Editing a minibinder against FabZ

The target is 3-hydroxyacyl-[acyl-carrier-protein] dehydratase FabZ.

Target sequence: MTTETHTLKIEEIIELLPHRYPFLLVDRVLEFEESKYLRAVKNVSVNEPFFQGHFPGKPIFPGVLILEAMAQATGILAFKSVGKLEPGELYYFAGIDEARFKRPVVPGDQMIMEVTFEKTRRGLTRFKGVATVDGKIVCEATMMCARSREA

Starting binder sequence: SSDEEFALFAAKVGKLFYRENPEIHQKAFDALQDYYDAETDPELKARYQRELDELRALGEEAAQ

Co-folded model of the target and the binder:
């Protein structure tokens, strides 16, 4: 008897998301339930390209990239829930509200991201996102995402 | 409320994208219109109307 708890490996993630190195920020989906929530991981390596500039001699994972990683996680949840992007569509990170950065994320950290469907209307979807390291919150935000065709 | 929070968040998104992505602007407008149409509290309905008027004006400006 198989459970409905789902994991996704990187090969499945790259089928869903258009993002590639160095902007793909989800390594694995640990668990998801369609139209409810998704839990994913980003393993933060010293080899991340942005550590060259953020900051020389003091590598700190940029807060805006935590938000980007959570937005990618919302995309995976959305595509598993309502369908993949169509050719010529983009998934827009359309808005952020109530963003809080509570702890730094550094090389060696395993960042766990949990994103939750809150409400959708007319192709706009609001998600709550929480990122943790070692069980402690590093970032939380409310996000609005949308599918739209390129002009 | 959850509906009010979503509607006002959608209005912010619509104001942000009125030049850069007219489709997202239109989605935001349509979502807010749905909440307006369903709203029975006169004060909140009036607030939604003001947001719809602003979005409409921005959309018209972008079309010039």
């Amino acid at each position: 008897m198989t459970t409905e708890t789902h994991t996704l490996k990187i090969e499945e993630i790259i089928e869903l998301l258009p993002h590639r190195y160095p902007f793909l920020l989800v390594d694995r989906v640990l668990e998801f339930e369609e139209s409810k929530y998704l839990r994913a991981v980003k393993n933060v390596s010293v080899n991340e390209p942005f550590f060259q500039g953020h900051f020389p001699g003091k590598p700190i994972f940029p807060g805006v990239l935590i938000l980007e990683a959570m937005a990618q996680a919302t995309g995976i949840l959305a595509f598993k829930s309502v369908g993949k992007l169509e050719p010529g569509e983009l998934y827009y990170f359309a808005g952020i509200d109530e963003a809080r950065f509570k702890r730094p994320v550094v090389p060696g950290d395993q960042m766990i991201m949990e994103v939750t469907f809150e409400k959708t209307r007319r192709g706009l979807t609001r998600f709550k996102g929480v990122a943790t390291v070692d069980g402690k919150i590093v970032c939380e935000a409310t996000m609005m995402c949308a599918r739209s065709r390129e002009a | 409320s959850s509906d009010e929070e979503f509607a006002l968040f959608a209005a912010k998104v619509g104001k942000l994208f009125y030049r850069e992505n007219p489709e997202i602007h239109q989605k935001a407008f349509d979502a807010l219109q749905d909440y307006y149409d369903a709203e029975t509290d006169p004060e909140l309905k009036a607030r939604y109307q003001r947001e719809l008027d602003e979005l409409r004006a921005l959309g018209e400006e972008a079309a010039q």

All structures and outcomes here come from computation, not from experiment.

1. Q: What happens to binding when the binder carries A31W? A: Predicted binding deteriorates sharply. A31, on the binder's second helix, sits against target R121 and R122, and with tryptophan there the binder cannot be placed reliably. The ring is probably too bulky. The starting sequence remains the working design.

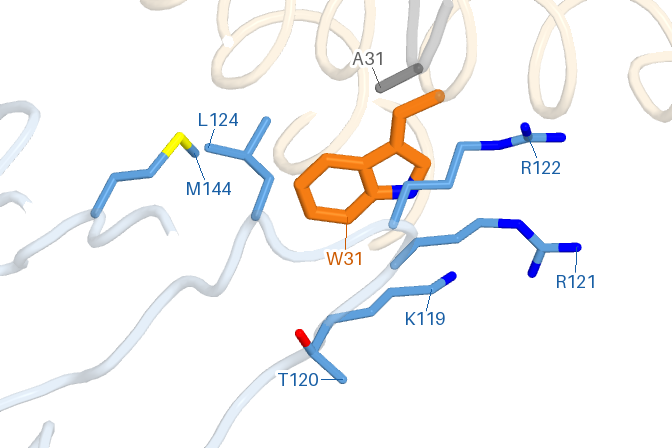
A31W, with the old side chain gray, the new one orange, and target residues including R121, R122 and L124 blue. Throughout, dashed lines are the polar contacts of just the one model drawn; some don't hold up in repeat predictions, and the text doesn't count them.

2. Q: After F6L, does the binder hold the target more or less avidly? A: Far less avidly, the prediction suggests. F6, on the first helix, nestles among target K119, T120, R121, L124, R126 and M144. Leucine yields no dependable complex, perhaps because it cannot fill the space the ring occupies.

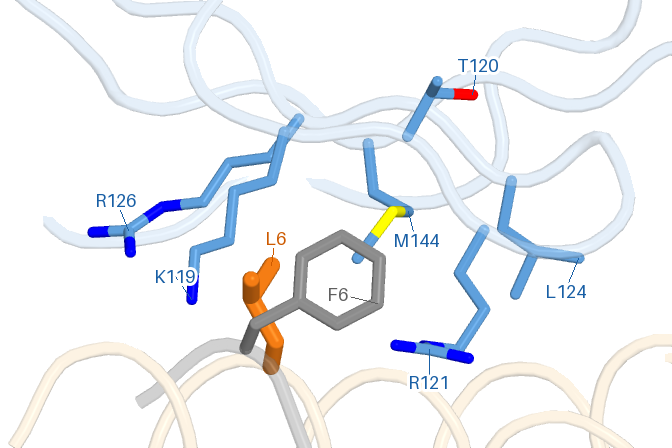
F6L amid target K119, R121, L124, R126 and M144.

3. Q: Could you tell me whether L16R improves affinity? A: Yes, predicted affinity improves, and L16R enters the working design. Both side chains only graze target A94 from the first helix, so the contacts do not explain the gain.

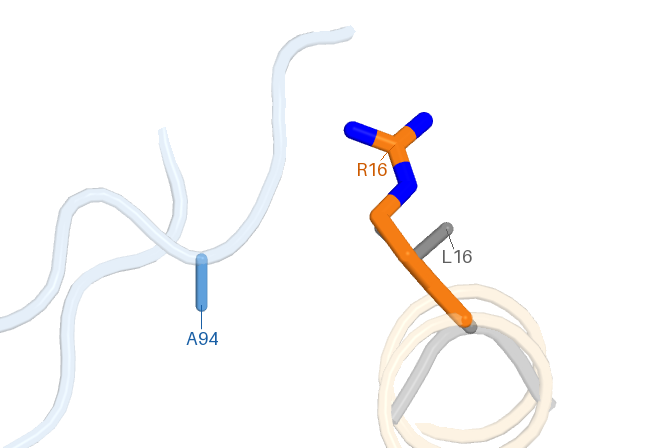
L16R beside target A94.

4. Q: What becomes of binding with I24W? A: It is predicted to fall steeply. I24, on the second helix, rests against target Y92, A146 and S148. Tryptophan leaves the binder's placement uncertain, which suggests that this patch cannot accommodate so large a ring.

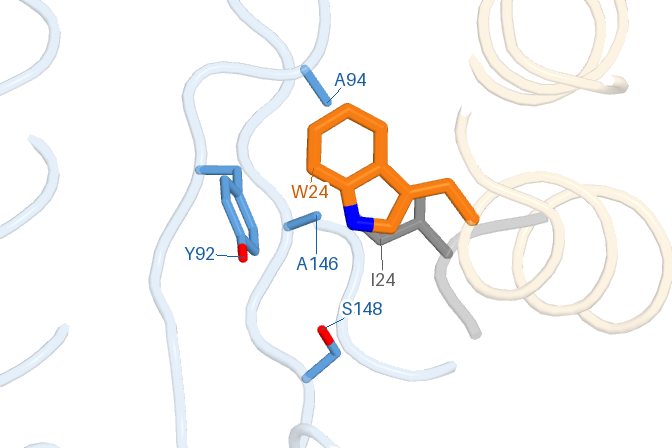
I24W near target Y92, A94, A146 and S148.

5. Q: Is binding tighter or looser after F9M? A: Tighter, as modelled, and F9M is carried forward. From the first helix, methionine touches the same target residues as phenylalanine: G95, I96, D97, R126, T142, M143 and M144. Its flexible chain may follow these strands more comfortably than a rigid ring.

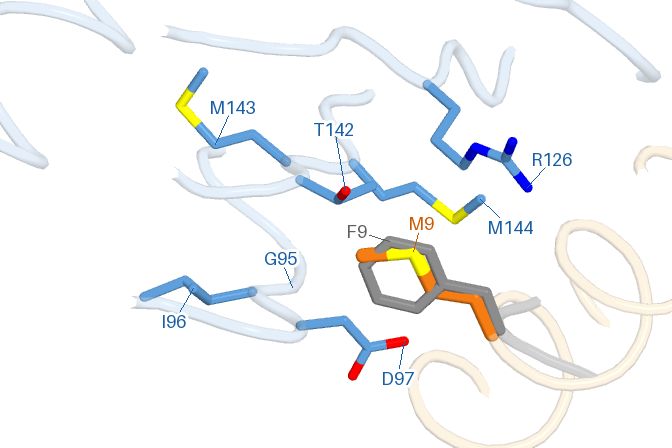
F9M against target G95, I96, D97 and M144.

6. Q: Does I24S improve affinity? A: No, computed affinity drops greatly. Serine hydrogen-bonds to target S148 but gives up isoleucine's packing with Y92, A146 and S148. Binder K27 also leaves target L124, while it and R16 gain hydrogen bonds to the target backbone. These polar links apparently cannot replace nonpolar packing.

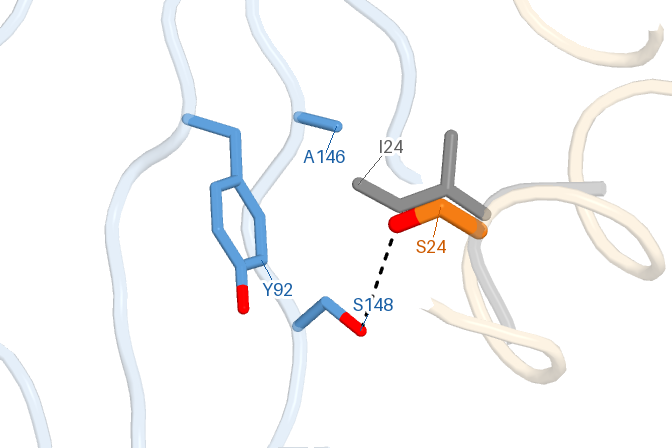
I24S beside target Y92, A146 and S148.

7. Q: What happens when the binder carries A31I? A: Predicted binding stays about level, so the edit is not kept. Isoleucine retains target R121 and R122 and reaches L124, while binder K27 and D30 gain polar bonds to R122. There seems to be room here, but added contacts need not bring a gain.

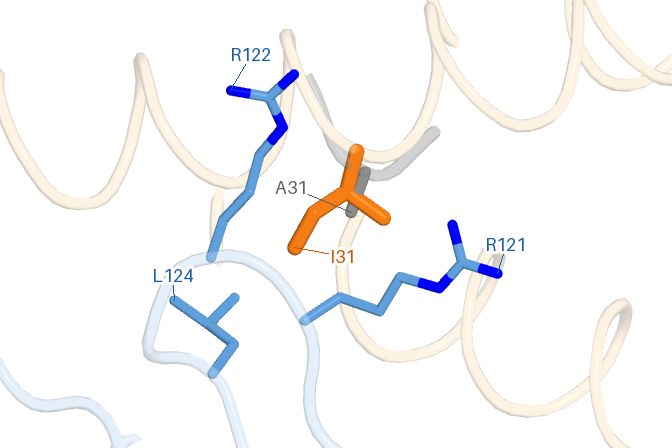
A31I with target R121, R122 and L124.

8. Q: After M9W, V13I, K27R and D34E, is binding more or less avid? A: Much less avid, by prediction. W9 loses target R126, T142 and M143, while I13 keeps valine's partners. Binder R27 trades target L124 for R122, and E34 adds a salt bridge to R121. The lost strand contacts are a plausible cause, though this design alone cannot assign blame.

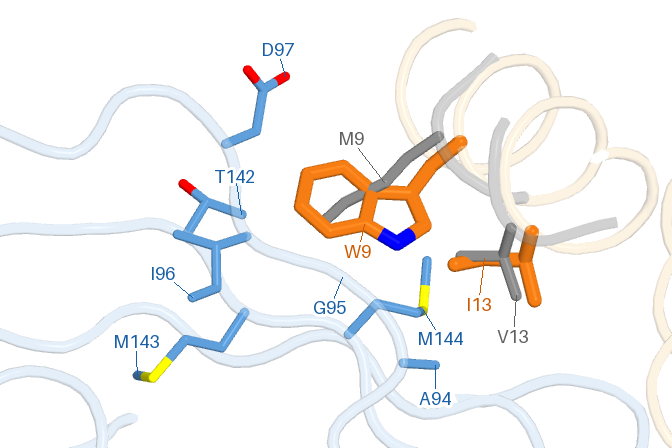
M9W and V13I near target A94, G95, D97 and M144.

9. Q: Would you expect H25F to improve affinity? A: Predicted affinity is essentially steady, and the working design keeps H25. Neither side chain makes lasting contact with the target, which probably explains the indifference of this second-helix position.

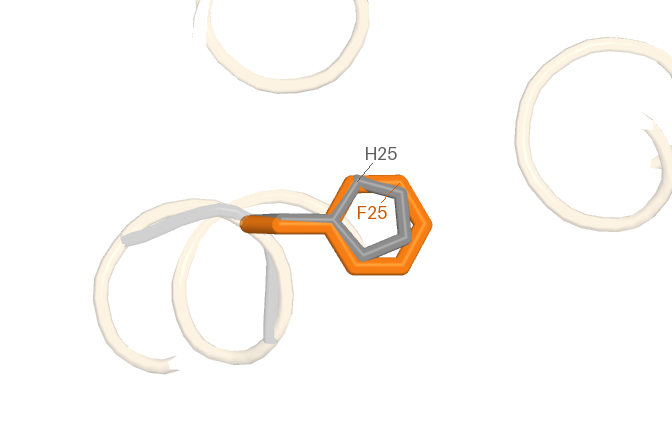
H25F, with no target residue near enough to draw.

10. Q: What does V13I alone do to binding? A: Modelled binding deteriorates. Like valine, isoleucine meets target A94 and M144 from the first helix, but binder M9 loses target R126. In a snug site, even one extra carbon may shift the neighbouring packing.

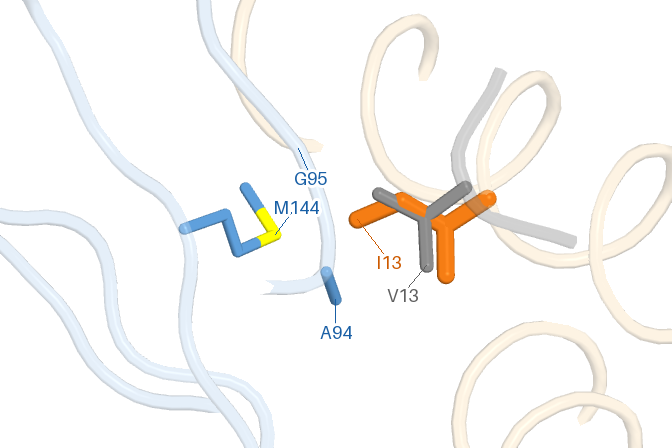
V13I beside target A94, G95 and M144.

11. Q: With M9W alone, does the binder hold more or less avidly? A: Far less avidly, the computation indicates. Tryptophan loses methionine's contacts with target R126 and T142. Binder K12 also loses its salt bridge to target D97, and binder V13 and K27 part from target M144 and L124, respectively. The large ring may prop the binder away from the strands.

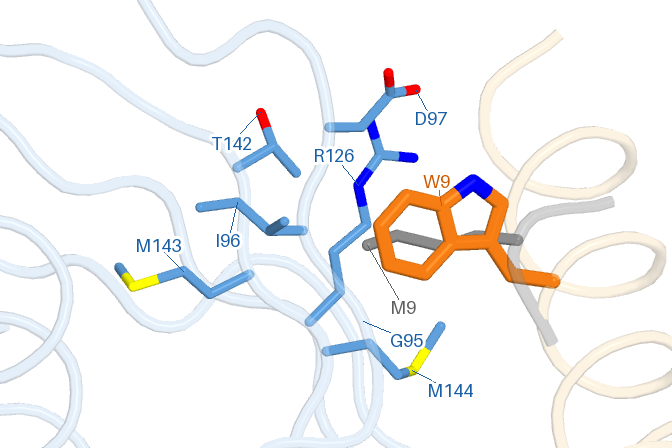
M9W among target G95, D97, R126, T142 and M144.

12. Q: Can you say whether A31D improves affinity? A: No, predicted affinity plunges, and no credible bound arrangement emerges. Alanine's neighbours, target R121 and R122, are positively charged, but arginine also has a hydrocarbon stem. Pressing a carboxylate against those stems may strip away its water without pairing its charge.

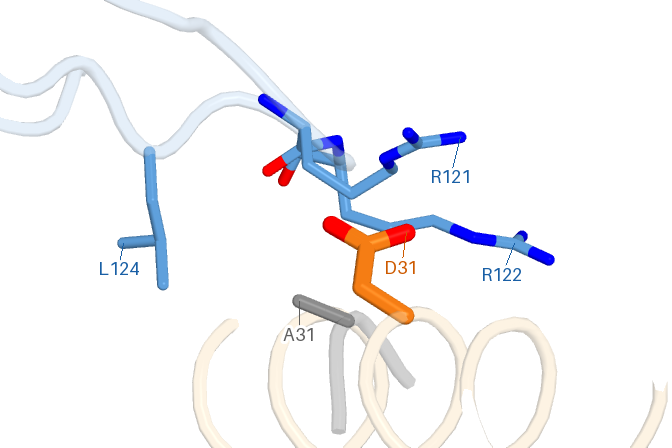
A31D laid onto the working design's pose, beside target R121, R122 and L124.

13. Q: What happens to binding with E4R, E5H, K27N and A31I? A: Predicted binding improves, and all four edits join the working design. Where E5 only brushes target R126, H5 hydrogen-bonds to both R126 and D97. Binder N27 exchanges target L124 for packing and a backbone hydrogen bond with R122, while binder I31 and V13 pick up L124. Position 4 stays clear of the target. Binder D30 gains a salt bridge to R122, although K12 loses its own to D97. Since A31I alone is neutral, the gain probably needs one or more of its companions.

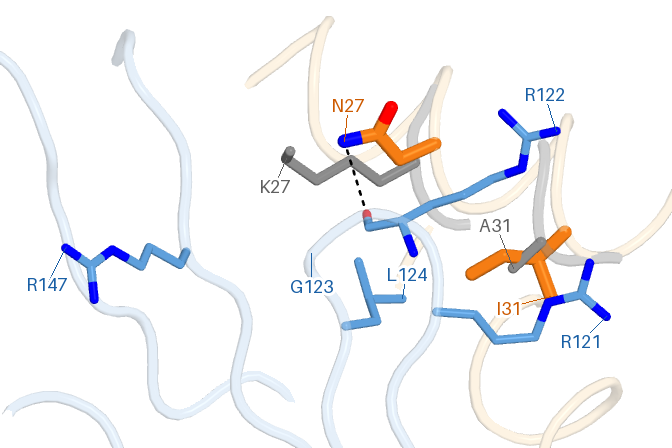
A31I and K27N near target R121, R122 and L124.

14. Q: After F17Y, I24L, I31L and Y35H, is the grip stronger or weaker? A: Much weaker, as modelled. Y17 keeps target Y92 and A94, but L24 trades target Y92 and S148 for L124. L31 loses target R122, and H35 lacks tyrosine's contact with R121. Side-chain shape seems to matter along the second helix, though no edit is isolated.

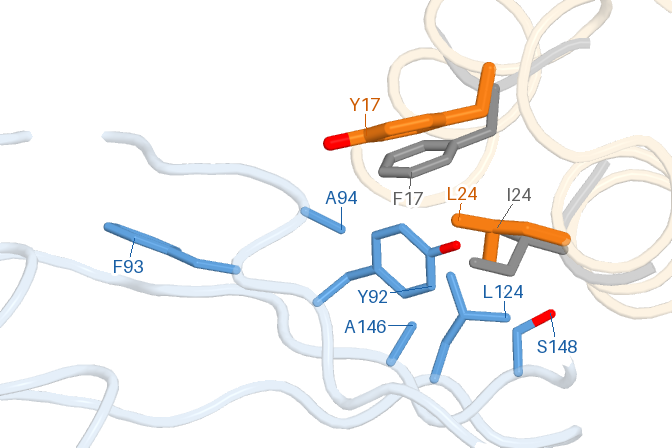
I24L and F17Y with target Y92, A94, L124, A146 and S148.

15. Q: Do R4E, M9W, E23D and D30S improve affinity? A: No, computed affinity drops. W9 hydrogen-bonds to target D97 but covers less of the strands, and binder V13 loses its packing. The shorter D23 gives up hydrogen bonds to target S148 and R149, S30 forfeits the salt bridge to R122, and position 4 remains unengaged. Tryptophan is a likely contributor, given its effect alone.

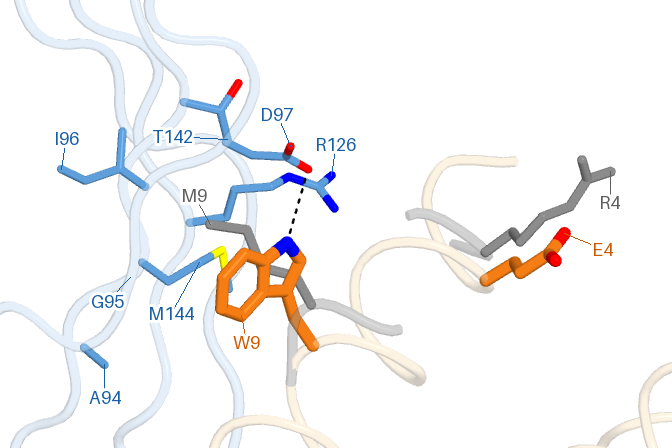
M9W and R4E, with target residues including G95, D97, R126 and M144.

16. Q: How does binding respond to F6A? A: It is predicted to deteriorate severely, with no trustworthy placement of the binder. A methyl group presumably leaves empty the space that phenylalanine fills between target L124, M144 and the surrounding basic side chains.

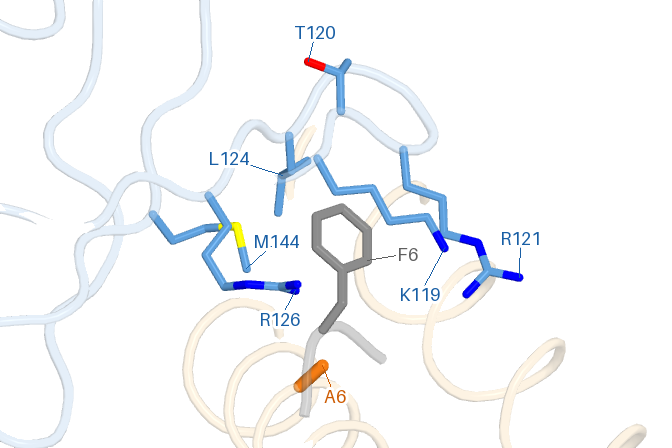
F6A amid target K119, R121, L124, R126 and M144.

17. Q: After H5E, D30S, I31L and D34L, is binding more or less avid? A: Less avid, the prediction suggests. E5 replaces histidine's hydrogen bonds with a salt bridge to target R126, and L31 keeps isoleucine's partners. S30 and L34 still touch target R122, but neither pairs with its charge. That loss may matter, though the edits are not separated.

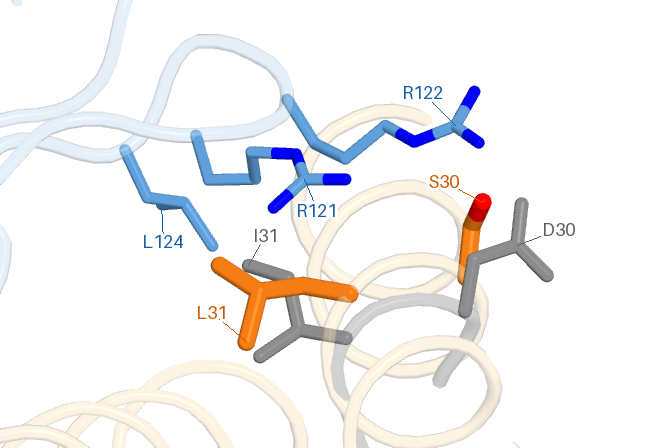
I31L and D30S beside target R121, R122 and L124.

18. Q: Could you tell me whether F6L improves affinity in the present working design? A: No, predicted affinity falls sharply. This time the complex can be modelled: leucine keeps target K119, R121 and M144 but misses T120, L124 and R126, and binder S2 loses its hydrogen bonding to R126. This supports the idea that the site needs the ring's breadth.

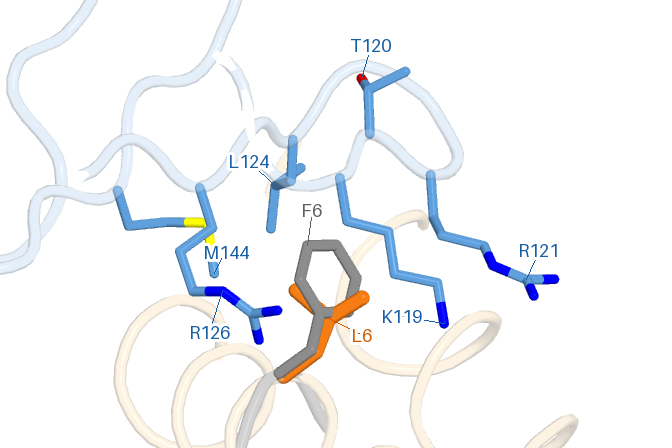
F6L with target K119, T120, R121, L124, R126 and M144.

The best overall is design 13, which carries E4R, E5H, F9M, L16R, K27N and A31I and is predicted to bind far better than the start.

Final sequence: SSDRHFALMAAKVGKRFYRENPEIHQNAFDILQDYYDAETDPELKARYQRELDELRALGEEAAQ

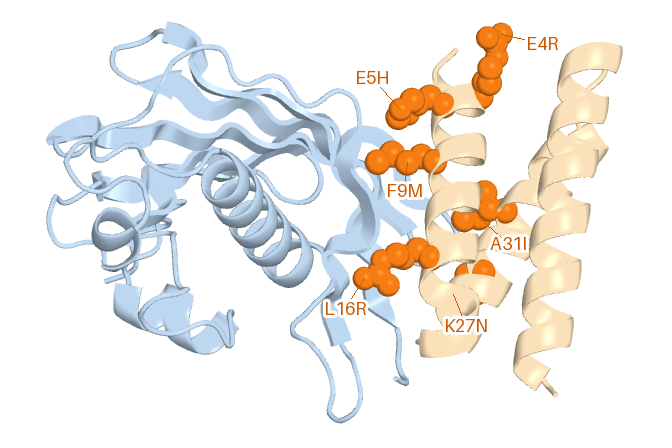
The final complex, with the target pale blue, the binder pale orange and the side chains that differ from the start as orange spheres.

The predictions favor a closely fitted nonpolar core against the target's strands. On the binder, that means phenylalanine at 6, flexible methionine at 9 and compact valine at 13, all meeting target M144, with isoleucine at 24 against target Y92, A146 and S148. Binder position 31 accepts alanine or isoleucine, and arginine is favored over leucine at 16 for reasons the contacts leave open.

Around this core, the favored design offers polar partners: binder H5 to target D97 and R126, binder E23 to target S148 and R149, and binder N27, D30 and D34 to target R122. These positions are edited only in groups, so their individual worth is less certain. The predictions argue against tryptophan at 9, 24 or 31, a smaller side chain at 6, isoleucine at 13, serine at 24 and aspartate at 31.